A tryptophan on a β-strand is the landmark of this site on the GYD domain-containing protein from Burkholderia, where a nanobody lies across a helix and the neighbouring strands.

Target: MPTFVMLTRLSPDAVRTPEKLAELEHHAVHRLQKTCGQIEWLHNFALMGPHDYLDIFTAPDLDTAFRVSASMRTLGHASVEVFPAVEWKAFKALVASLD

Starting nanobody: QVKLQQSGGGLVQPGGSLRLSCAASESFFGPRFMGWYRQAPGNQRELVATIDNRGEANYADSVKGRFTISRDNAKNTVYLQMNNLEPGDTAVYYCNLFRTEEVLLFMAYWGQGTQVTVSS

Here is the predicted structure of the unmutated complex.
């Protein structure tokens, strides 16, 4: 299955209104439950830079990865960037095949 | 580290019943669901039934009216009662916990899986 890298940056408002956040997270949990069975989380990291989280997952197709991104982005308390990715070894093999 | 311990499953004839259980190693607060996904060979893992932290259940259309999910919060355990089983219900059933870990950070935890076989 294709690999995706997800970077999450929380809005400052996400930590200031805990009751409102709990309702948004309840909604997000329900949005993601169907998609949850189609993805596998390979790594989850907290970051020290401008982003708060780095998550690496596999999904069967772009539509599934986009559902993850959209489920988070439309909540309004985080920005989410999702990148298709390949392992370095696979990328080098691709480059060698270009010739 | 959250662990999910599954029990139940096995071989049953069409029209029979089975009960699955899944116990979480710890209690926790906040938005979450627990439930069951299943996977037959050559297929993707699909949702069967889930129950959230407020007690609201969600079922796949293929199991509505035949399967019932319930929970015991004191034991951190969910149960799936499966009635009127059909050969199409044959799969490995995985318990799942999906919850918040941090602000807008979600994690999935999976049980070891249990085989359910409905033989004709």
């Amino acid at each position: 299955m294709p690999t995706f890298v997800m970077l999450t940056r929380l809005s400052p408002d996400a930590v200031r209104t805990p009751e409102k956040l709990a309702e948004l997270e309840h909604h997000a949990v329900h949005r993601l439950q169907k998609t949850c069975g189609q993805i596998e989380w390979l790594h989850n990291f907290a970051l020290m830079g401008p982003h708060d989280y780095l998550d690496i997952f596999t999904a069967p197709d772009l539509d599934t990865a986009f559902r993850v991104s959209a489920s988070m982005r439309t909540l309004g308390h985080a920005s989410v960037e999702v990148f298709p990715a390949v392992e370095w070894k696979a990328f080098k093999a691709l480059v060698a095949s270009l010739d | 580290q959250v662990k999910l311990q599954q029990s139940g499953g096995g071989l049953v004839q069409p029209g029979g019943s089975l009960r699955l259980s899944c116990a979480a190693s710890e209690s926790f607060f906040g938005p979450r669901f627990m439930g069951w996904y299943r996977q037959a060979p050559g297929n993707q893992r699909e949702l069967v039934a889930t129950i959230d932290n407020r007690g609201e259940a969600n079922y796949a259309d293929s199991v509505k009216g035949r399967f019932t999910i319930s929970r015991d919060n004191a034991k951190n355990t969910v149960y799936l009662q499966m009635n009127n089983l059909e050969p199409g219900d044959t799969a490995v059933y995985y318990c799942n916990l999906f919850r918040t870990e941090e602000v807008l950070l979600f994690m999935a935890y999976w049980g070891q899986g249990t085989q359910v076989t409905v033989s004709s």

All structures and binding changes here are computed, with nothing measured in the lab. Numbering runs sequentially along each chain, without an antibody scheme. Mutations are always the binder's, and each round builds on the running best.

Round 1 is Arg32Leu+Glu102Ala+Leu105Gln. In CDR1, Arg32 grazes target Val29; in CDR3, Glu102 skims target Glu25 and Tyr53, and Leu105 rests on that tyrosine. The variant is predicted to bind more avidly than the start and becomes the running best. Ala102 settles against target Tyr53, while Gln105 hydrogen-bonds to target Asp55 and the Phe45 backbone. An amide plausibly suits these polar strand groups better than leucine, though no mutation is isolated.

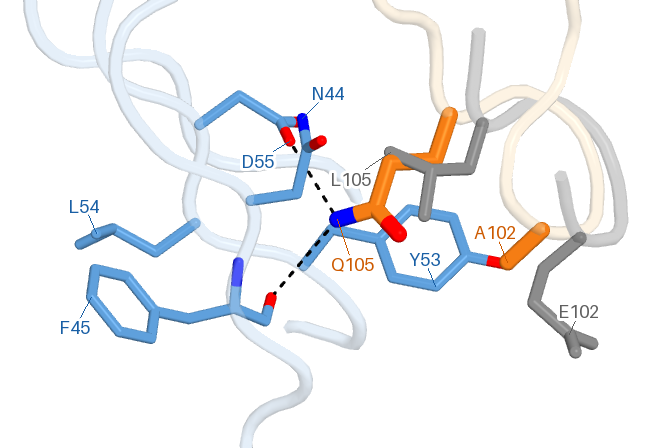
Leu105Gln and Glu102Ala near target Phe45, Tyr53 and Asp55, with old side chains gray, new ones orange and target residues blue. Throughout, dashed lines are the polar contacts of just the one model drawn; only those that persist from model to model count as bonds in the text.

Round 2 is Phe98Trp+Val103Pro+Phe106Leu+Ala108Ser, all in CDR3. Both phenylalanines contact target Val29 and Leu32, Val103 meets target Leu10 and Leu21, and Ala108 brushes target Cys36 and Trp41. Predicted binding is enhanced, and all four carry forward. Trp98 and Leu106 still cover target Val29, while Pro103 contacts target Val15 and Leu21 and keeps the backbone bond to Tyr53. Proline may usefully stiffen the loop, but the credit belongs to the set.

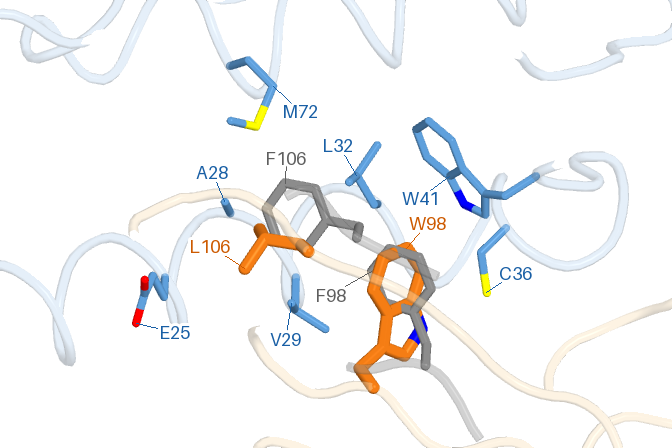
Phe106Leu and Phe98Trp near target Val29, Leu32 and Trp41.

In round 3 the binder is altered by Arg54Asn+Trp98Met+Thr100Lys+Leu106Ala. CDR2's Arg54 leans on target His26, and the other three together cover target Glu25, Val29, Leu32 and Cys36. Its predicted grip is greatly loosened. No reliable pose emerges, so I can only suspect that trimming Trp98 and Leu106 uncovers the helix's hydrophobic face.

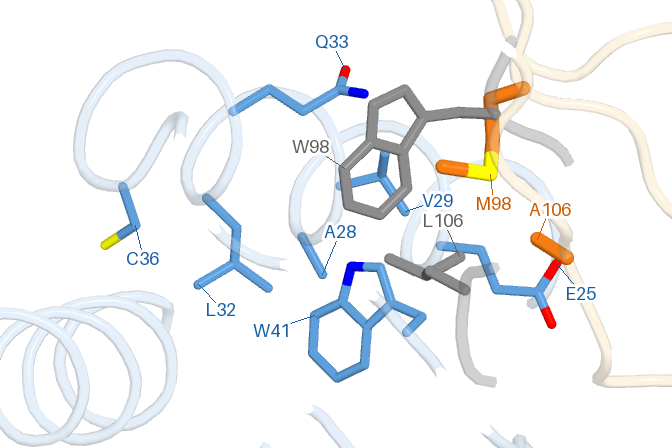
Trp98Met and Leu106Ala near target Glu25, Val29 and Leu32.

Round 4 is Pro31Val+Phe33Gly+Met107Arg. In CDR1, Pro31 has no steady partner and Phe33 lies across target His26, Val29, His30 and Gln33; CDR3's Met107 touches target Asn44 and Asp55. I'd call this a predicted winner, and it carries forward. Arg107 hydrogen-bonds to target Asn44 and the Trp41 backbone. Val31 and Gly33 contribute little contact, but binder Met34 gains a backbone bond to target Gln33. Polar pairing at the strand and extra room at the helix could both help.

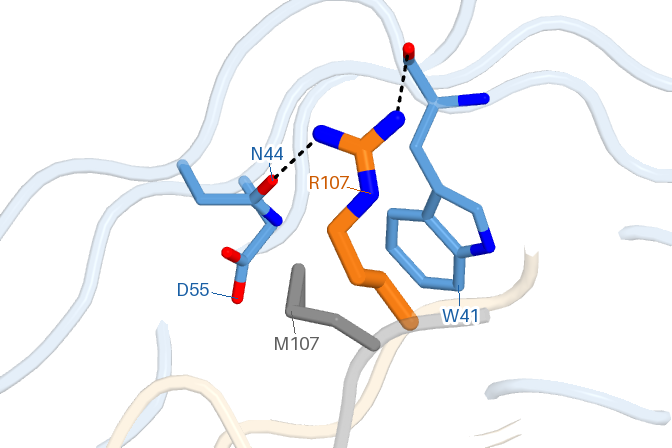
Met107Arg with target Trp41, Asn44 and Asp55.

Round 5 assesses Gln105Asp, replacing the amide bonded to target Asp55 and the Phe45 backbone. The binder is predicted to underperform the running best badly. Asp105 still touches target Tyr53, but loses both bonds and puts negative charge beside target Asp55. Repulsion and a missing hydrogen-bond donor are the likely costs.

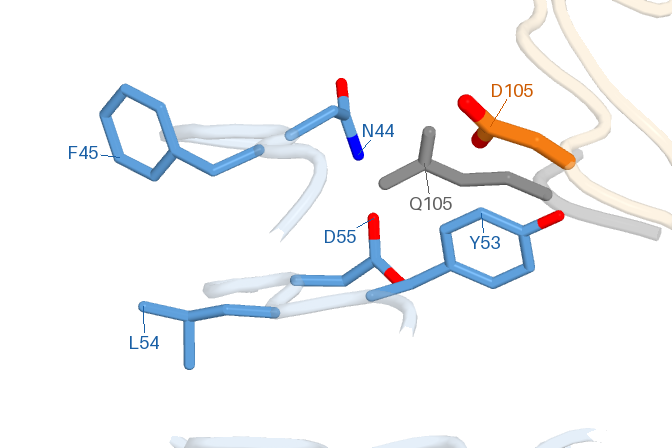
Gln105Asp with target Phe45, Tyr53 and Asp55.

Round 6 is Leu32Phe+Thr100Gly+Pro103Gln. Binder Leu32 and Thr100 both touch target Glu25, and Pro103 sits against target Val15 and Leu21. This variant is expected to bind far less avidly than the running best. It cannot be placed with confidence; perhaps adding glycine while removing proline leaves CDR3 too floppy.

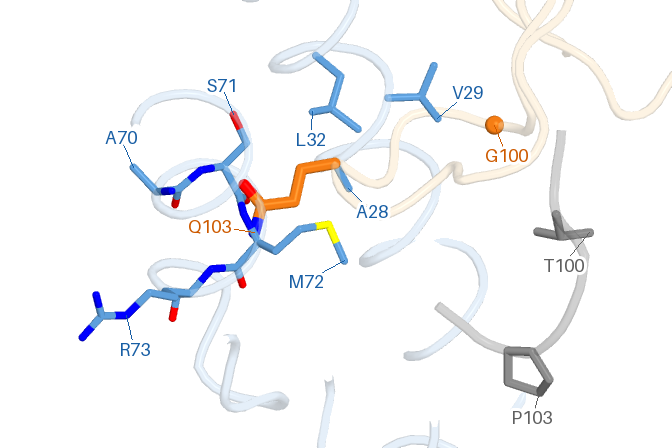
Pro103Gln and Thr100Gly overlaid on the earlier pose, with target Val29, Leu32 and Met72.

Round 7 is Gly33Asp+Ala102Pro+Leu106Gln. Gly33 grazes target Val29 and Gln33, Ala102 meets target Tyr53, and Leu106 meets target Glu25. Predicted binding is sharply diminished. There is no dependable pose to inspect, but polar groups near the helix's hydrophobic residues could be costly, as could a proline restricting the backbone.

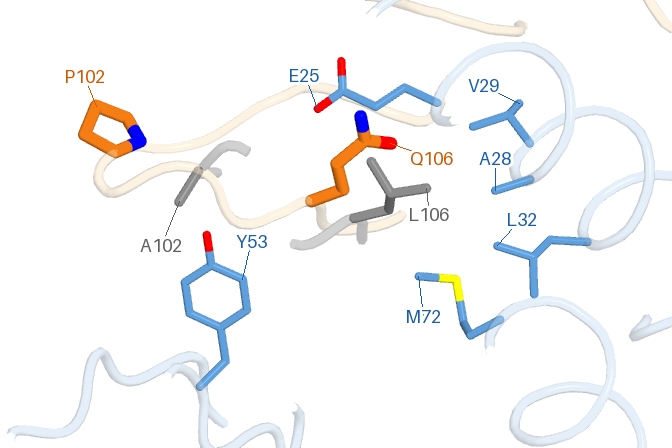
Leu106Gln and Ala102Pro overlaid on the earlier pose, with target Glu25, Val29 and Tyr53.

In round 8 the binder is altered by Asp52Thr, at a CDR2 residue hydrogen-bonded to target His26. Its modelled grip is loosened. Threonine still touches the histidine but makes no bond, suggesting that the carboxylate is the better partner for that ring.

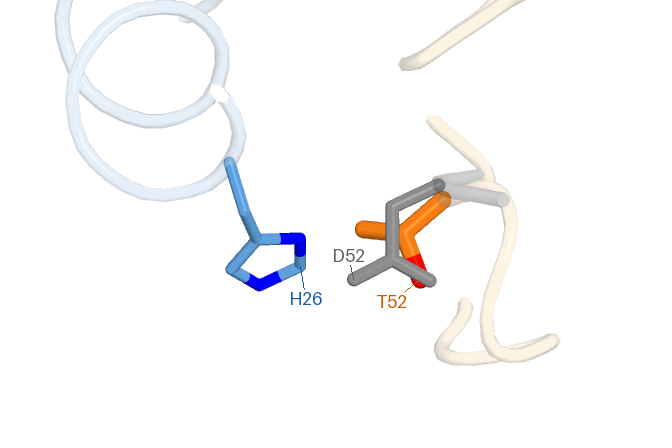
Asp52Thr beside target His26.

Round 9 is Gly33Asn, where glycine lightly contacts target Val29 and Gln33. I'd call it a heavy loser for predicted binding, with no trustworthy pose. Phenylalanine fits here in earlier designs, so size alone is an incomplete explanation. Asparagine, like aspartate, may be expensive to strip of water beside target Val29.

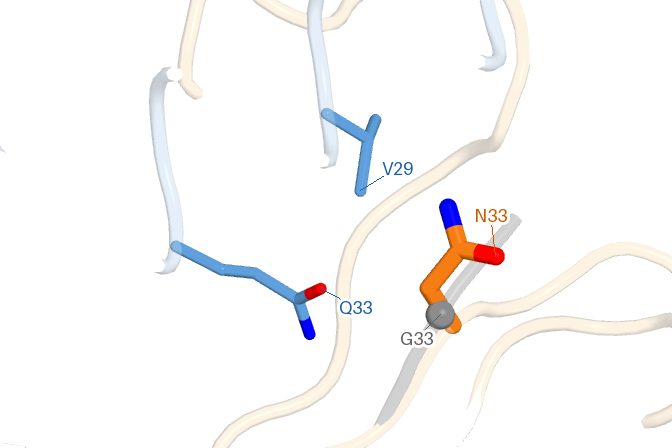
Gly33Asn overlaid on the earlier pose, with target Val29 and Gln33.

Round 10 assesses Arg54Ser+Leu104Asp+Arg107Tyr. Arg54 forms a salt bridge with target Glu23, CDR3's Leu104 nestles among target Leu10, Leu21 and Leu24, and Arg107 bonds to target Trp41 and Asn44. The binder is expected to fall far short of the running best. No convincing pose results. A charge among leucines is my main suspect, though losing either arginine could matter too.

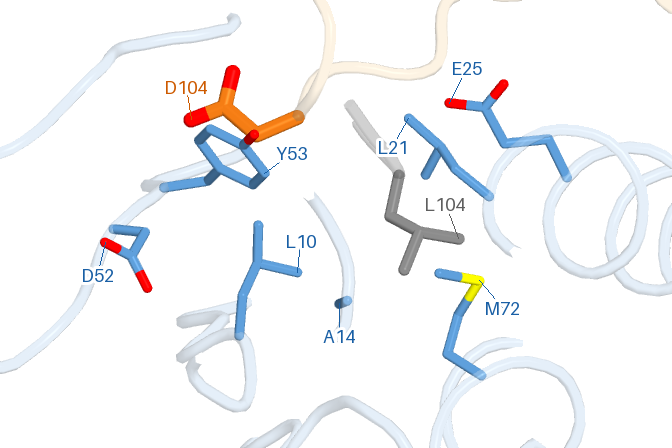
Leu104Asp overlaid on the earlier pose, with target Leu10, Leu21 and Met72.

Round 11 is Glu101Leu, at a CDR3 residue that just brushes target Asn44. The variant is predicted to bind more avidly than the running best, which it replaces. Leu101 now rests against that asparagine. Closer packing probably helps, and shedding a negative charge may suit a site with several acidic residues.

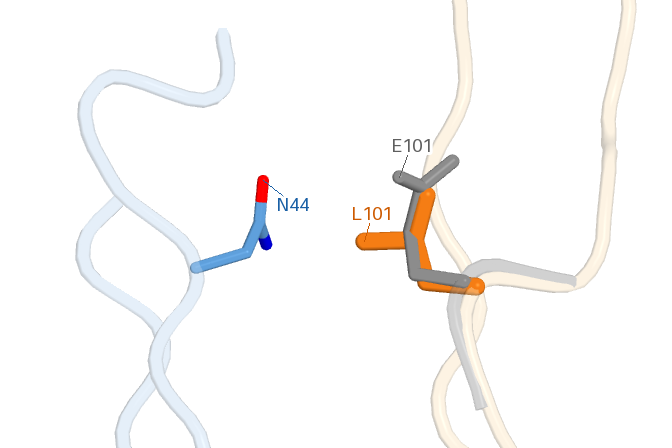
Glu101Leu beside target Asn44.

Round 12 is Arg54Gln+Gln105Met+Arg107Tyr. Arg54 pairs with target Glu23, Gln105 with target Phe45 and Asp55, and Arg107 with target Trp41 and Asn44. Computed binding is greatly diminished. Met105 and Tyr107 still lie against the strands, but the hydrogen bonds are gone, and Gln54 makes no salt bridge. Packing apparently cannot replace these polar links.

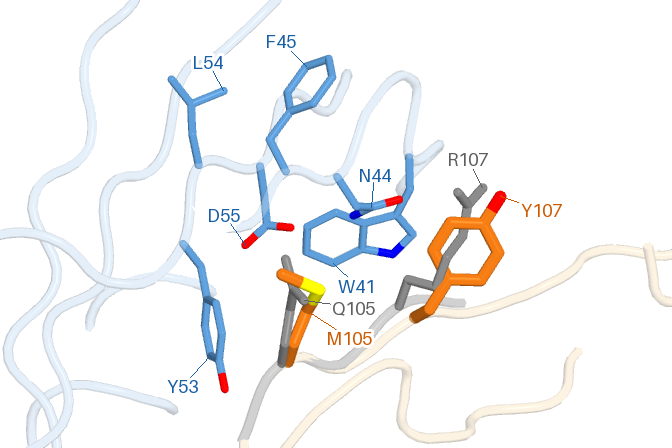
Gln105Met and Arg107Tyr near target Trp41, Asn44 and Tyr53.

In round 13 the binder is altered by Ser108Ile, removing a hydroxyl bonded to target Trp41. Its predicted grip is much loosened. Ile108 presses on target Cys36 and Trp41, while CDR2's Asp52 and Arg54 lose their bonds to target His26 and Glu23. Besides costing a hydrogen bond, the branched side chain may shift the whole binder.

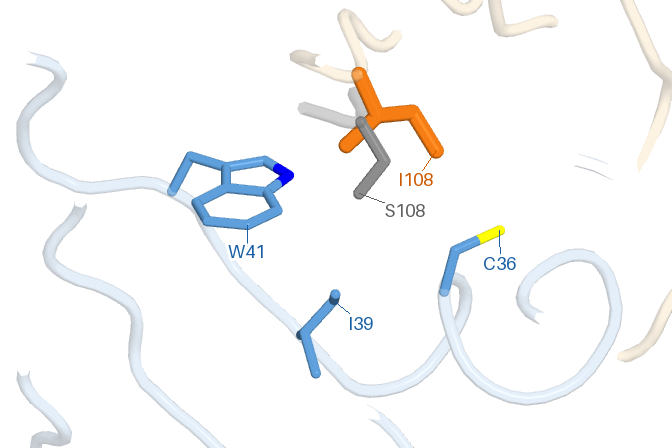
Ser108Ile with target Cys36, Ile39 and Trp41.

Round 14 is Leu101Phe, exchanging the leucine lying on target Asn44. I'd call it a loser for predicted binding. Phe101 finds no stable contact, so the rigid ring probably cannot settle where leucine does.

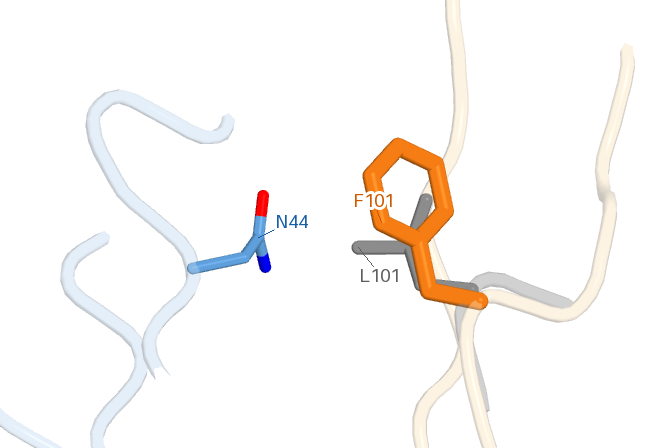
Leu101Phe with target Asn44.

Round 15 assesses Asn53Asp, at a CDR2 residue skimming target His26. The binder is predicted to perform like the running best, which stays unchanged. Asp53 gains a hydrogen bond to the histidine while binder Asp52 loses its own, which looks like an even trade.

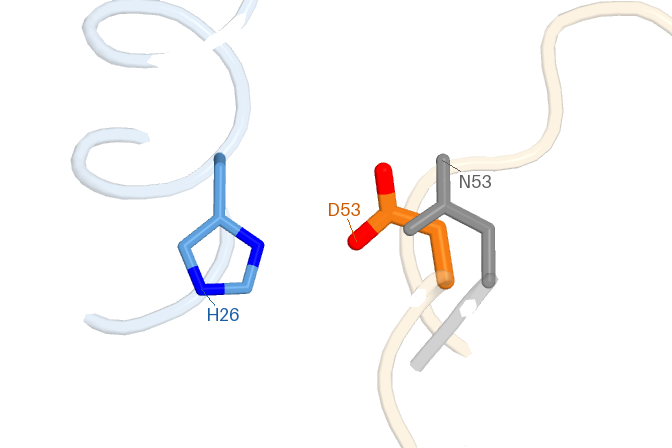
Asn53Asp beside target His26.

Round 16 is Asp52Val+Thr100Ala+Pro103Thr+Arg107Gln. Asp52 bonds to target His26, Thr100 to target Glu25, and Arg107 to target Trp41 and Asn44; Pro103 contacts target Val15 and Leu21. The variant is expected to bind far less avidly than the running best. Thr103 retains proline's contacts and Gln107 still bonds to target Asn44, but the bonds these positions made to target His26, Glu25 and Trp41 disappear. Their combined loss probably explains the drop.

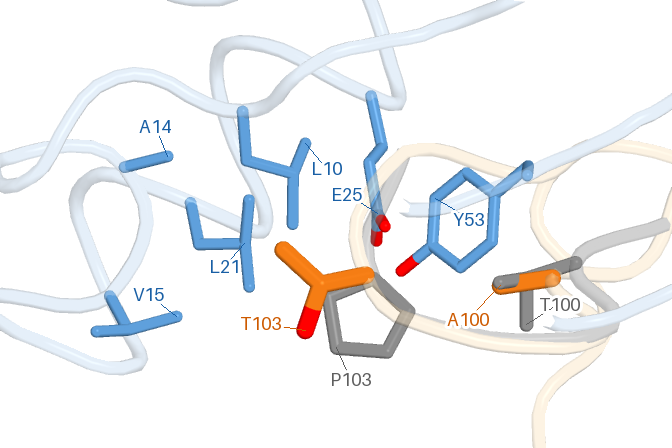
Pro103Thr and Thr100Ala near target Val15, Leu21 and Glu25.

The overall best is the round 11 design, carrying the mutations of rounds 1, 2, 4 and 11, and it is predicted to bind far better than the start.

Final nanobody: QVKLQQSGGGLVQPGGSLRLSCAASESFFGVLGMGWYRQAPGNQRELVATIDNRGEANYADSVKGRFTISRDNAKNTVYLQMNNLEPGDTAVYYCNLWRTLAPLQLRSYWGQGTQVTVSS

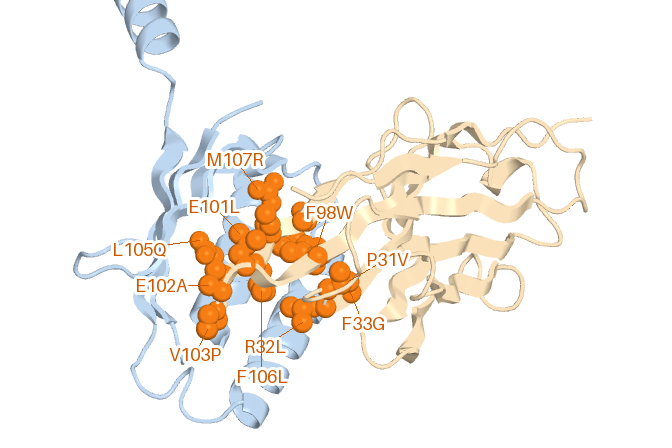
The final complex, with the target pale blue, the binder pale orange and side chains differing from the start as orange spheres.

The predictions favor a CDR3 that combines hydrophobic packing with specific polar links. Binder Trp98 covers target Val29, Leu32 and Trp41, while Pro103 and Leu104 occupy the greasy patch around target Leu21. Along the strands, they favor an amide at binder position 105 for target Asp55 and Phe45, arginine at 107 for target Trp41 and Asn44, a small hydroxyl at 108, and leucine at 101. Along the helix, binder Thr100, Asp52 and Arg54 supply polar partners for target Glu25, His26 and Glu23, respectively.

Single mutations argue against an acid at binder position 105, branched bulk at 108, phenylalanine or glutamate at 101, threonine at 52, and asparagine in place of Gly33. The preferences at 54, 98, 100, 103, 104 and 107 rest on modelled contacts and grouped mutations, so hold them more loosely.